The target was a ParA family protein from Actinomycetota, with the sequence: MGGVVAVLNQKGGVGKTTVTLGLASAAAAAGHRVLVVDLDPQASSTWVLGLDPSRVDVSTADVLGRTAAGKAMVPSAWGGEVWVIPASPRLLAREHGGNPTRLRDALVEVSDQFHAVLIDCPPSLGALSASALSAASHAVIVVEPSALGLRGIGAVADLVDDVWDTHNPDLELAGVIVNKVPAVSTEADRRYEELARIVGKKAIWQPVVPHRVIVNQAIGERRPIHTYGARSGEVSEVFDKLWAKLRRITRP

The starting design was a 90-residue helical minibinder: MSEEVKRYAERLIEAAYNGDDEEFNEIMEEYMEERGVSSVEEAKDAYEELREELEDLLEDEGDRGLYHRVLLKFFRKFLQILKEVEEAER

The predicted pose of the binder on its target:
């Protein structure tokens, strides 16, 4: 029985979809079953997992209505270990209002089939992100080592506290994943140290995710990062370690 | 780690346990004033020292819910204080 993990940040472009899919790739490489719930109207993880968001019959928008999660989830193009509840543009209609606990109720019915459920949250911190946090056992914040990355943590923290007080008092903010770390950069090192002083070293998951061209290539080719052999070995190993940590923190 | 910092940490934990957000925030402001914080770097230094004490005390408590609540509220209030200090430096 796996945990439900919300992967989020306020700002687009920090790579939360990359981190979500890197974790899914690592799960598959380990022979573990994972469900990706695409809760972003841009539907990036849906597209990378091999589906056309404009042609999806049953989506997360329908699950937020009355549709059972089991009717919405489908195998991804990445193989039988990686399943997806796809997004569609109809999610835009769900960005405001709705039943904040509906996603939780829907996911309870299917989560025991997977080693983990990963919710790829939208960059906005509105009703969709609140629904993800209401459904999650754990939240993980993705940032890059930049001034804007630090601001994103504060906004997410505000939403987590609100959800904690309202719909999910058991929600755990499990930490921060630092993404897009360049090989050598004085500026990135300084921003990392600033982050560590503010959130605490224990809150930052290790290892950090390096900024590598192969990651962009894998996304564009819509393939798991683990399928690139030696070219992706460094990045694949990072995601293997992050997946192992996720499994440790989400075990009861 | 002075004994005074530990007392502030204990007061913050109790305020969070009681759900007293206003008291929590007042303790934070009192701490920063006592430390004589007048710059961004001084605010970060004072914050880091108190955060480390909070983490130590909360790990000993073993209450994961309280751990996350206290550190989240602490972080949120610090960001507010940091903005105020940045504005005053201008």
């Amino acid at each position: 029985m796996g945990g439900v993990v919300a992967v989020l940040n306020q700002k687009g472009g920090v790579g939360k979809t990359t981190v979500t899919l890197g974790l899914a790739s690592a799960a598959a490489a380990a022979g573990h079953r994972v469900l990706v719930v695409d809760l972003d109207p841009q539907a990036s993880s849906t597209w990378v997992l091999g589906l056309d968001p404009s042609r999806v019959d049953v989506s997360t928008a329908d699950v937020l209505g009355r549709t059972a999660a089991g009717k919405a989830m489908v195998p991804s193009a990445w193989g039988g270990e990686v399943w997806v509840i796809p997004a569609s543009p109809r999610l835009l209609a769900r960005e405001h209002g709705g039943n904040p606990t509906r996603l939780r109720d829907a996911l309870v019915e299917v989560s025991d089939q997977f080693h983990a459920v990963l919710i790829d949250c939208p960059p906005s911190l509105g009703a969709l992100s609140a629904s993800a946090l209401s459904a999650a056992s754990h939240a993980v914040i993705v940032v890059e080592p930049s001034a804007l990355g630090l601001r994103g943590i504060g906004a997410v923290a505000d939403l987590v506290d609100d959800v904690w007080d309202t719909h999910n008092p058991d929600l755990e903010l499990a930490g921060v994943i630092v993404n897009k770390v360049p090989a050598v950069s004085t500026e990135a090192d300084r921003r990392y140290e600033e982050l560590a002083r503010i959130v605490g070293k224990k809150a930052i998951w290790q290892p950090v995710v390096p900024h590598r061209v192969i990651v962009n290539q894998a996304i564009g080719e819509r393939r798991p990062i683990h399928t690139y052999g030696a070219r992706s070995g460094e990045v694949s190993e990072v995601f293997d370690k992050l997946w192992a940590k996720l499994r440790r923190i989400t075990r009861p | 780690m002075s004994e005074e910092v530990k007392r502030y940490a204990e007061r913050l934990i109790e305020a969070a346990y009681n759900g007293d957000d206003e008291e929590f925030n007042e303790i934070m402001e009192e701490y920063m004033e006592e430390r004589g914080v007048s710059s961004v770097e001084e605010a970060k230094d004072a914050y880091e020292e108190l955060r480390e004490e909070l983490e130590d005390l909360l790990e000993d408590e073993g209450d994961r819910g309280l751990y996350h609540r206290v550190l989240l509220k602490f972080f949120r209030k610090f960001l507010q204080i940091l903005k105020e200090v940045e504005e005053a430096e201008r």

The site combined a nonpolar surface, including target Ile153, Ala157, Val160, Trp164 and Ile198, with a charged rim. Binder helix 4 lay along this surface beside target Asp158, Asp161 and Glu172, while helix 3 faced target Glu194, Arg197 and Lys202. All structures and outcomes described here were computed, and none was checked by experiment.

The first variant changed binder glutamate 48 to arginine. The glutamate had rested against target Arg197 and formed a salt bridge with it. The variant ranked far lower than the starting design and was dropped. It could not be placed reliably on the target, plausibly because an attraction to Arg197 had become a repulsion.

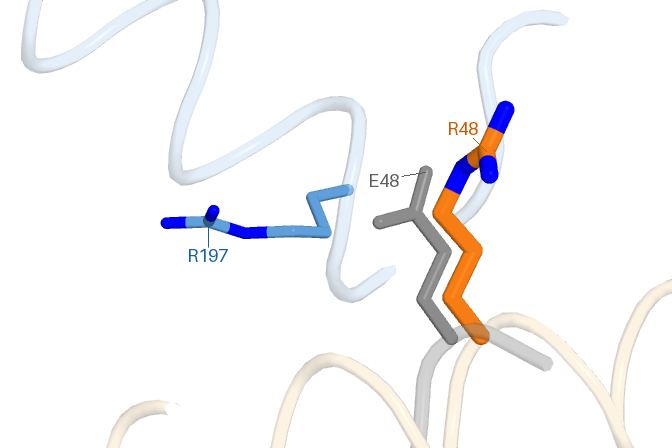
Binder glutamate 48 (gray) to arginine (orange), with target Arg197 (blue). Only one of the repeated predictions is pictured each time, with dashes for its possible hydrogen bonds; only those that persist from model to model count as bonds in the text.

Next came histidine 68 to glutamine, in helix 4. The histidine had touched target Glu172 and hydrogen-bonded to both it and the Leu173 backbone. Predicted binding was greatly improved, making this the running best. Gln68 kept the backbone bond and packed against target Trp164, Glu172 and Leu173, while binder Leu72 also reached Trp164. The flexible amide probably fitted better between the target's helix and loop, outweighing the loss of binder Lys73's salt bridge to Asp161.

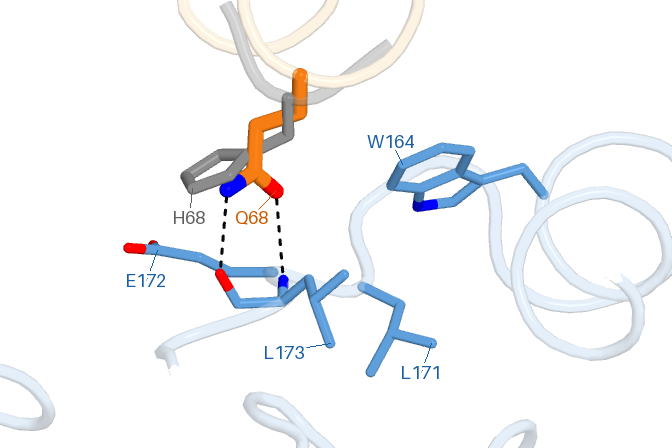
Binder histidine 68 to glutamine, with target Trp164, Leu171, Glu172 and Leu173.

The third variant combined glutamate 48 to arginine, arginine 69 to glutamate, leucine 72 to isoleucine and phenylalanine 78 to aspartate. On the target, Glu48 had engaged Arg197; Arg69, Trp164 and Asp165; Leu72, Ala157, Val160, Asp161 and Trp164; and Phe78, Ile198. The set ranked far below the running best. No dependable structure emerged, and although Arg48 had already been damaging alone, the other substitutions may have contributed.

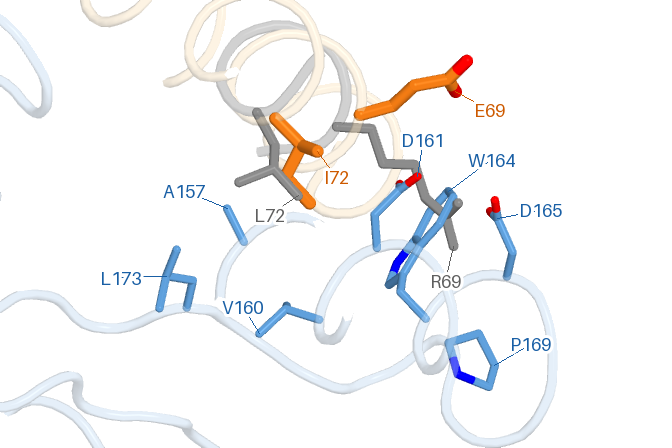
Binder leucine 72 to isoleucine and arginine 69 to glutamate, with target Ala157, Val160, Trp164 and Asp165.

Glutamate 41 to leucine, arginine 69 to lysine and leucine 72 to asparagine followed. Glu41 had paired with target Arg197, and the other two had met Trp164. Predicted binding was sharply reduced, and the binder's position became uncertain. A polar asparagine on a nonpolar surface was one plausible cause, inseparable from the other two changes.

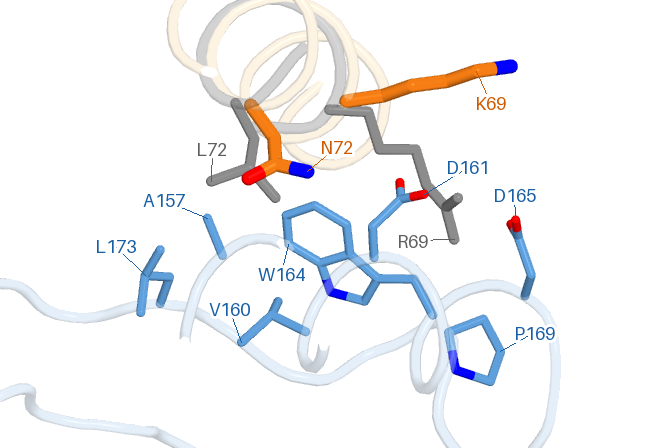
Binder leucine 72 to asparagine and arginine 69 to lysine, overlaid on the earlier design's pose, with target Ala157, Val160, Trp164 and Asp165.

Another variant changed lysine 44 to arginine, aspartate 45 to glutamate, glutamate 59 to lysine and arginine 76 to lysine. The first three had formed salt bridges with target Glu194, Arg197 and Lys202, respectively, and Arg76 with Asp158 and Asp161. It ranked lower than the running best. Lys76 retained both bridges, but Glu45 lost contact, Arg44 lay near Arg197, and Lys59 faced Lys202. Repulsion along helix 3 seemed the likeliest explanation.

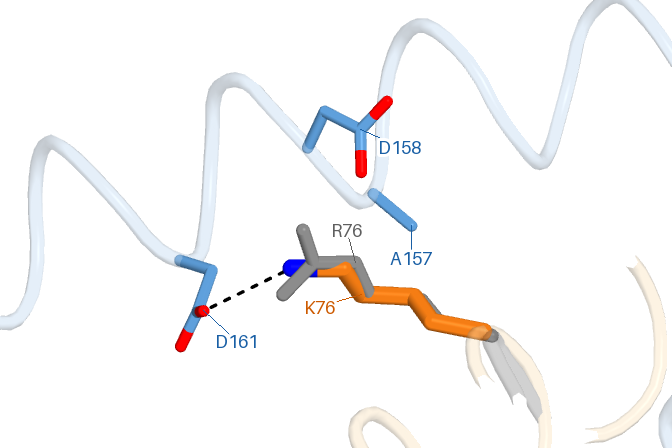
Binder arginine 76 to lysine, with target Ala157, Asp158 and Asp161.

Leucine 79 to arginine replaced a side chain that only grazed target Leu150 and Gly154. The substitution was predicted to destabilize the complex and was not kept. Arg79 gained a hydrogen bond to the Gly154 backbone and a salt bridge to Asp158, while binder Lys44 lost contact with Ile198. These contacts did not readily explain the result, though Arg79 may have competed with binder Arg76 for Asp158.

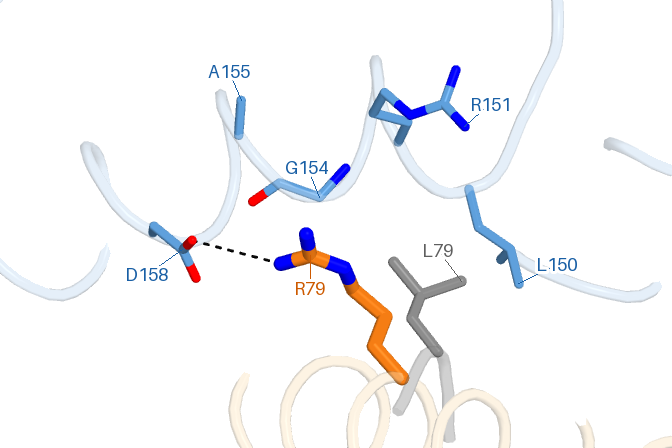
Binder leucine 79 to arginine, with target Leu150, Gly154 and Asp158.

The seventh variant introduced alanine 16 to methionine, lysine 44 to tyrosine, glycine 65 to lysine and arginine 76 to methionine. Ala16 and Gly65 had no persistent contacts; Lys44 had met target Glu194 and Ile198, and Arg76 had met Ala157, Asp158 and Asp161. Predicted binding improved, and all four were carried forward. Tyr44 hydrogen-bonded to Glu194 and lay against Arg197 and Ile198, while Lys65 paired with target Asp170. Met76 still touched Ala157 and Asp158, and binder Lys73 regained Asp161, although Phe78 left Ile198. The aromatic packing and new ion pairs may both have helped.

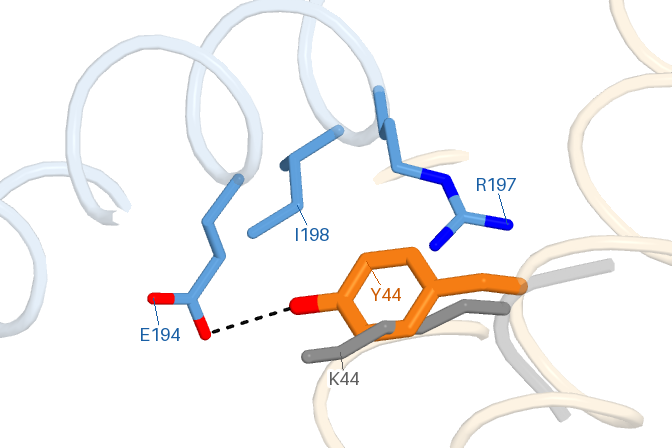
Binder lysine 44 to tyrosine, with target Glu194, Arg197 and Ile198.

Tyrosine 47 to phenylalanine was then combined with arginine 64 to lysine, arginine 69 to lysine and lysine 73 to arginine. Tyr47 and Arg69 had hydrogen-bonded to the target backbone at Ile198 and Trp164, and the three basic residues had paired with Glu172, Asp165 and Asp161, respectively. This variant ranked below the running best. The salt bridges survived, but both backbone bonds disappeared, as did the bond from binder Tyr44 to Glu194. Conserving charge was apparently not enough.

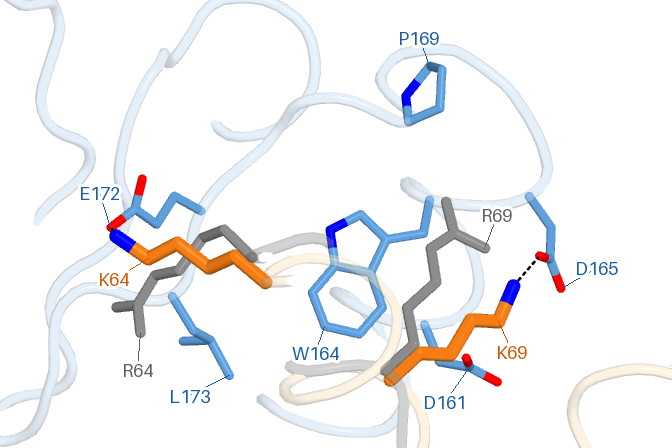
Binder arginine 69 to lysine and arginine 64 to lysine, with target Trp164, Asp165 and Glu172.

Arginine 69 to alanine, made alone, shortened a side chain that had engaged target Trp164 and Asp165. Predicted binding was reduced, so the arginine stayed. Ala69 merely brushed Trp164, suggesting that the arginine's reach and polar contacts were useful.

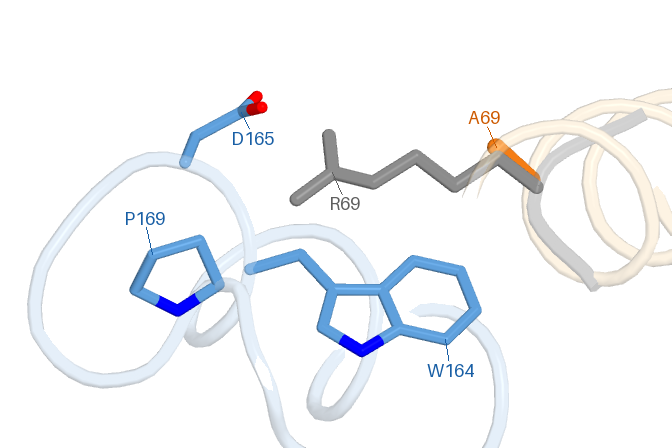
Binder arginine 69 to alanine, with target Trp164, Asp165 and Pro169.

The tenth variant carried tyrosine 44 to leucine, glutamate 53 to alanine, glutamine 68 to histidine and methionine 76 to lysine. Tyr44 had bonded to target Glu194 and Gln68 to the Leu173 backbone; Met76 had touched Ala157 and Asp158, and Glu53 had no regular partner. It ranked lower than the running best. Leu44 and His68 lacked those hydrogen bonds, and Lys76 paired with Asp158 and Asp161 while binder Leu72 and Lys73 lost Asp161. The new salt bridges seemingly did not offset the losses.

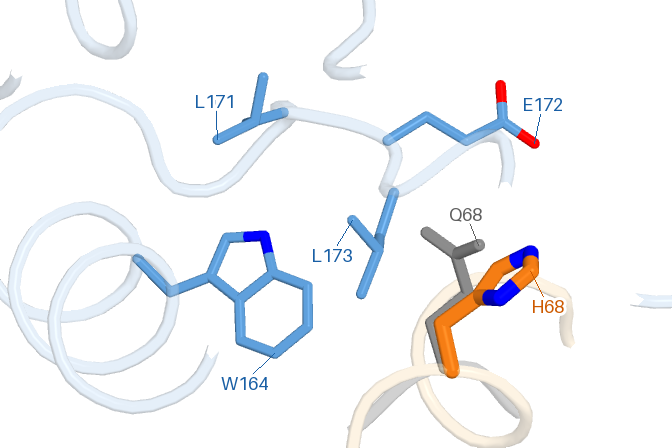
Binder glutamine 68 to histidine, with target Trp164, Leu171, Glu172 and Leu173.

Glutamate 61 to leucine altered a helix 3 position with no lasting target contact. Predicted binding was essentially unchanged, and the glutamate was retained. Leucine likewise found no partner, which probably explained the indifference.

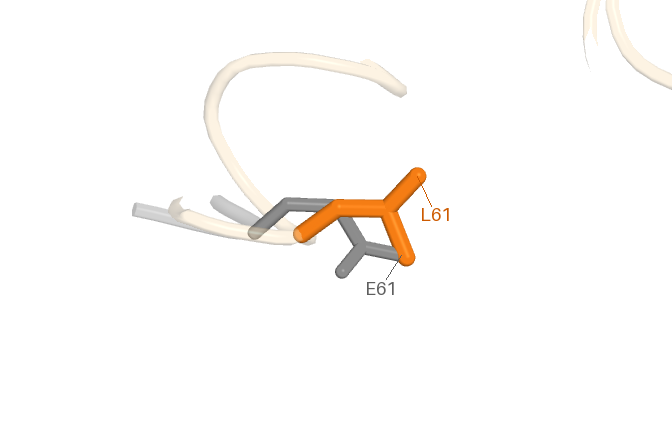
Binder glutamate 61 to leucine, with no target residue close enough to draw.

Leucine 79 to arginine then reappeared, with glutamine 80 to aspartate. Leu79 had lightly touched target Gly154 and Ile198, while Gln80 had no stable contact. The pair was predicted to stabilize the complex and entered the running best. Arg79 again engaged the Gly154 backbone and Asp158, and Asp80 stayed free of the target. Binder Arg69 exchanged its Asp165 bridge for a bond to the Pro169 backbone, and Tyr44 lost Glu194. Arg79 may have been favored now because Met76 no longer competed for the charge of Asp158, or because Asp80 balanced the local charge; no variant separated these possibilities.

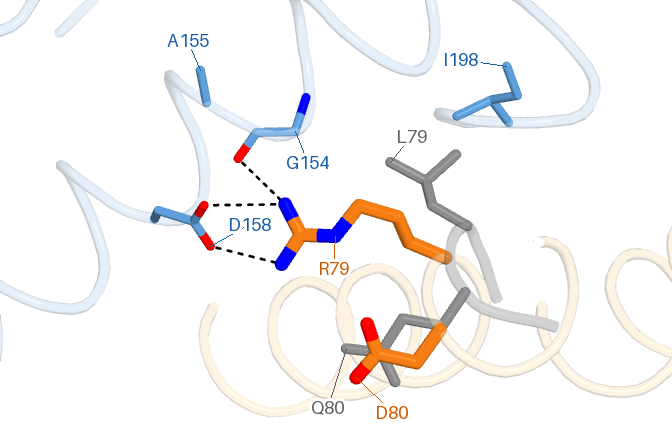
Binder leucine 79 to arginine and glutamine 80 to aspartate, with target Gly154, Ala155, Asp158 and Ile198.

Glutamate 33 to arginine, in helix 2, and valine 85 to isoleucine, in helix 4, replaced residues without sustained target contacts. The variant ranked about level with the running best and was not adopted. Neither new side chain engaged the target.

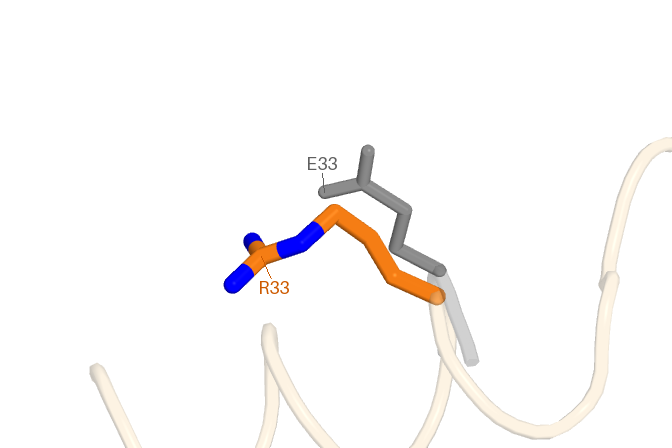
Binder glutamate 33 to arginine, with no target residue near enough to show.

Glutamine 68 to tryptophan came with leucine 72 to isoleucine, arginine 79 to leucine and aspartate 80 to glutamate. Gln68 and Leu72 had together covered the target from Ala157 across Trp164 to Leu173, Arg79 had held Gly154 and Asp158, and Asp80 had no partner. Predicted binding fell steeply, leaving the running best in place. Trp68 kept the Leu173 backbone bond and reached Ala203 but left Glu172; Ile72 lost Val160 and Asp161, and Leu79 lost the arginine's polar contacts. Added bulk and altered branching may have spoiled the fit, though no single cause was isolated.

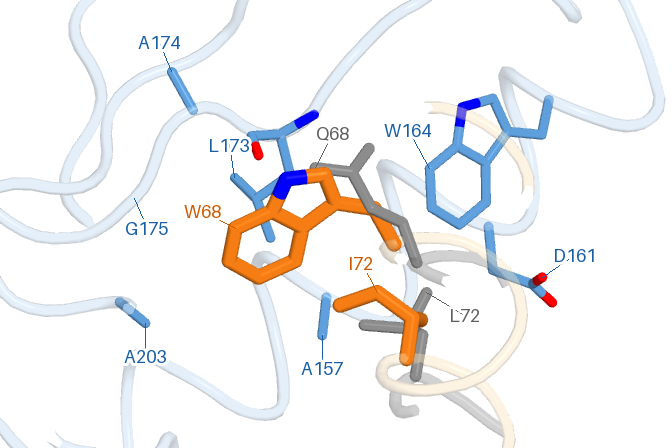
Binder glutamine 68 to tryptophan and leucine 72 to isoleucine, with target Ala157, Trp164, Leu173 and Ala203.

Phenylalanine 74 to alanine, leucine 82 to valine and lysine 83 to glutamate all lay in helix 4. Of the old residues, only Leu82 had even a glancing contact, with target Leu150. The variant ranked higher and became the running best. Val82 and binder Phe78 now packed against Leu150, and Glu83 paired with target Arg151. Together the substitutions probably helped by extending the interface.

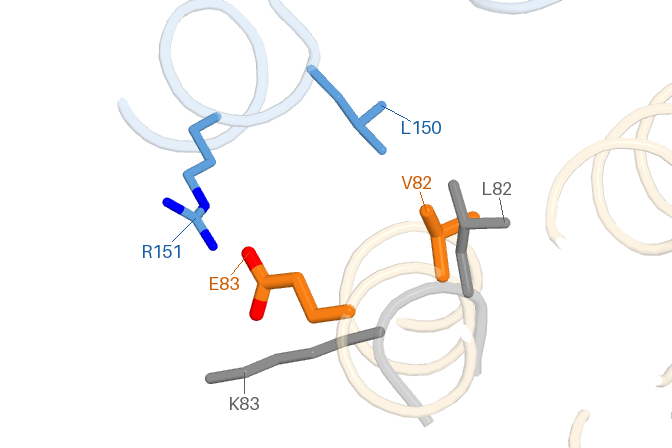
Binder leucine 82 to valine and lysine 83 to glutamate, with target Leu150 and Arg151.

This design was the best overall, ranking far above the start with a confidently predicted interface: MSEEVKRYAERLIEAMYNGDDEEFNEIMEEYMEERGVSSVEEAYDAYEELREELEDLLEDEGDRKLYQRVLLKAFMKFRDIVEEVEEAER

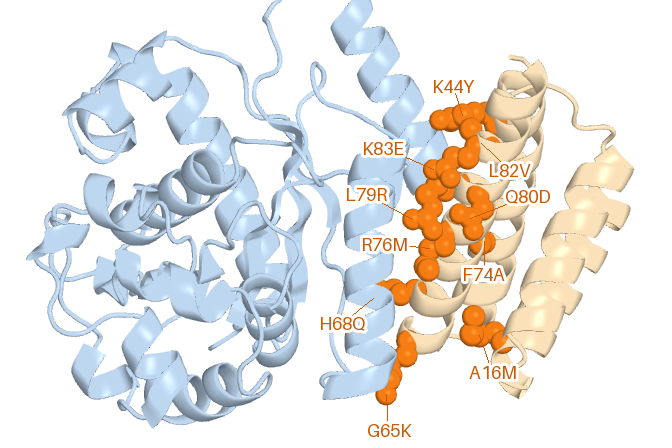
The final complex, with the target pale blue, the binder pale orange and side chains differing from the start as orange spheres.

The predictions favored a binder whose helix 4 laid nonpolar side chains along the target: Leu72 against Val160 and Trp164, Phe75 and Met76 against Ala157, and Phe78 and Val82 against Leu150. Around these, they favored hydrogen bonds to the target backbone, most clearly from Gln68 and also from Tyr47 and Arg69. Tyr44 and Arg79 were favored only in combinations. At the rim, the preferred designs matched charge, with acids facing target Arg197, Lys202 and Arg151, notably Glu48, and bases facing Asp158, Asp161, Asp170 and Glu172. The predictions argued against positive charge beside Arg197 and against truncating Arg69. Less certainly, they disfavored replacing Leu72, placing a large ring at position 68, and carrying arginines at both 76 and 79.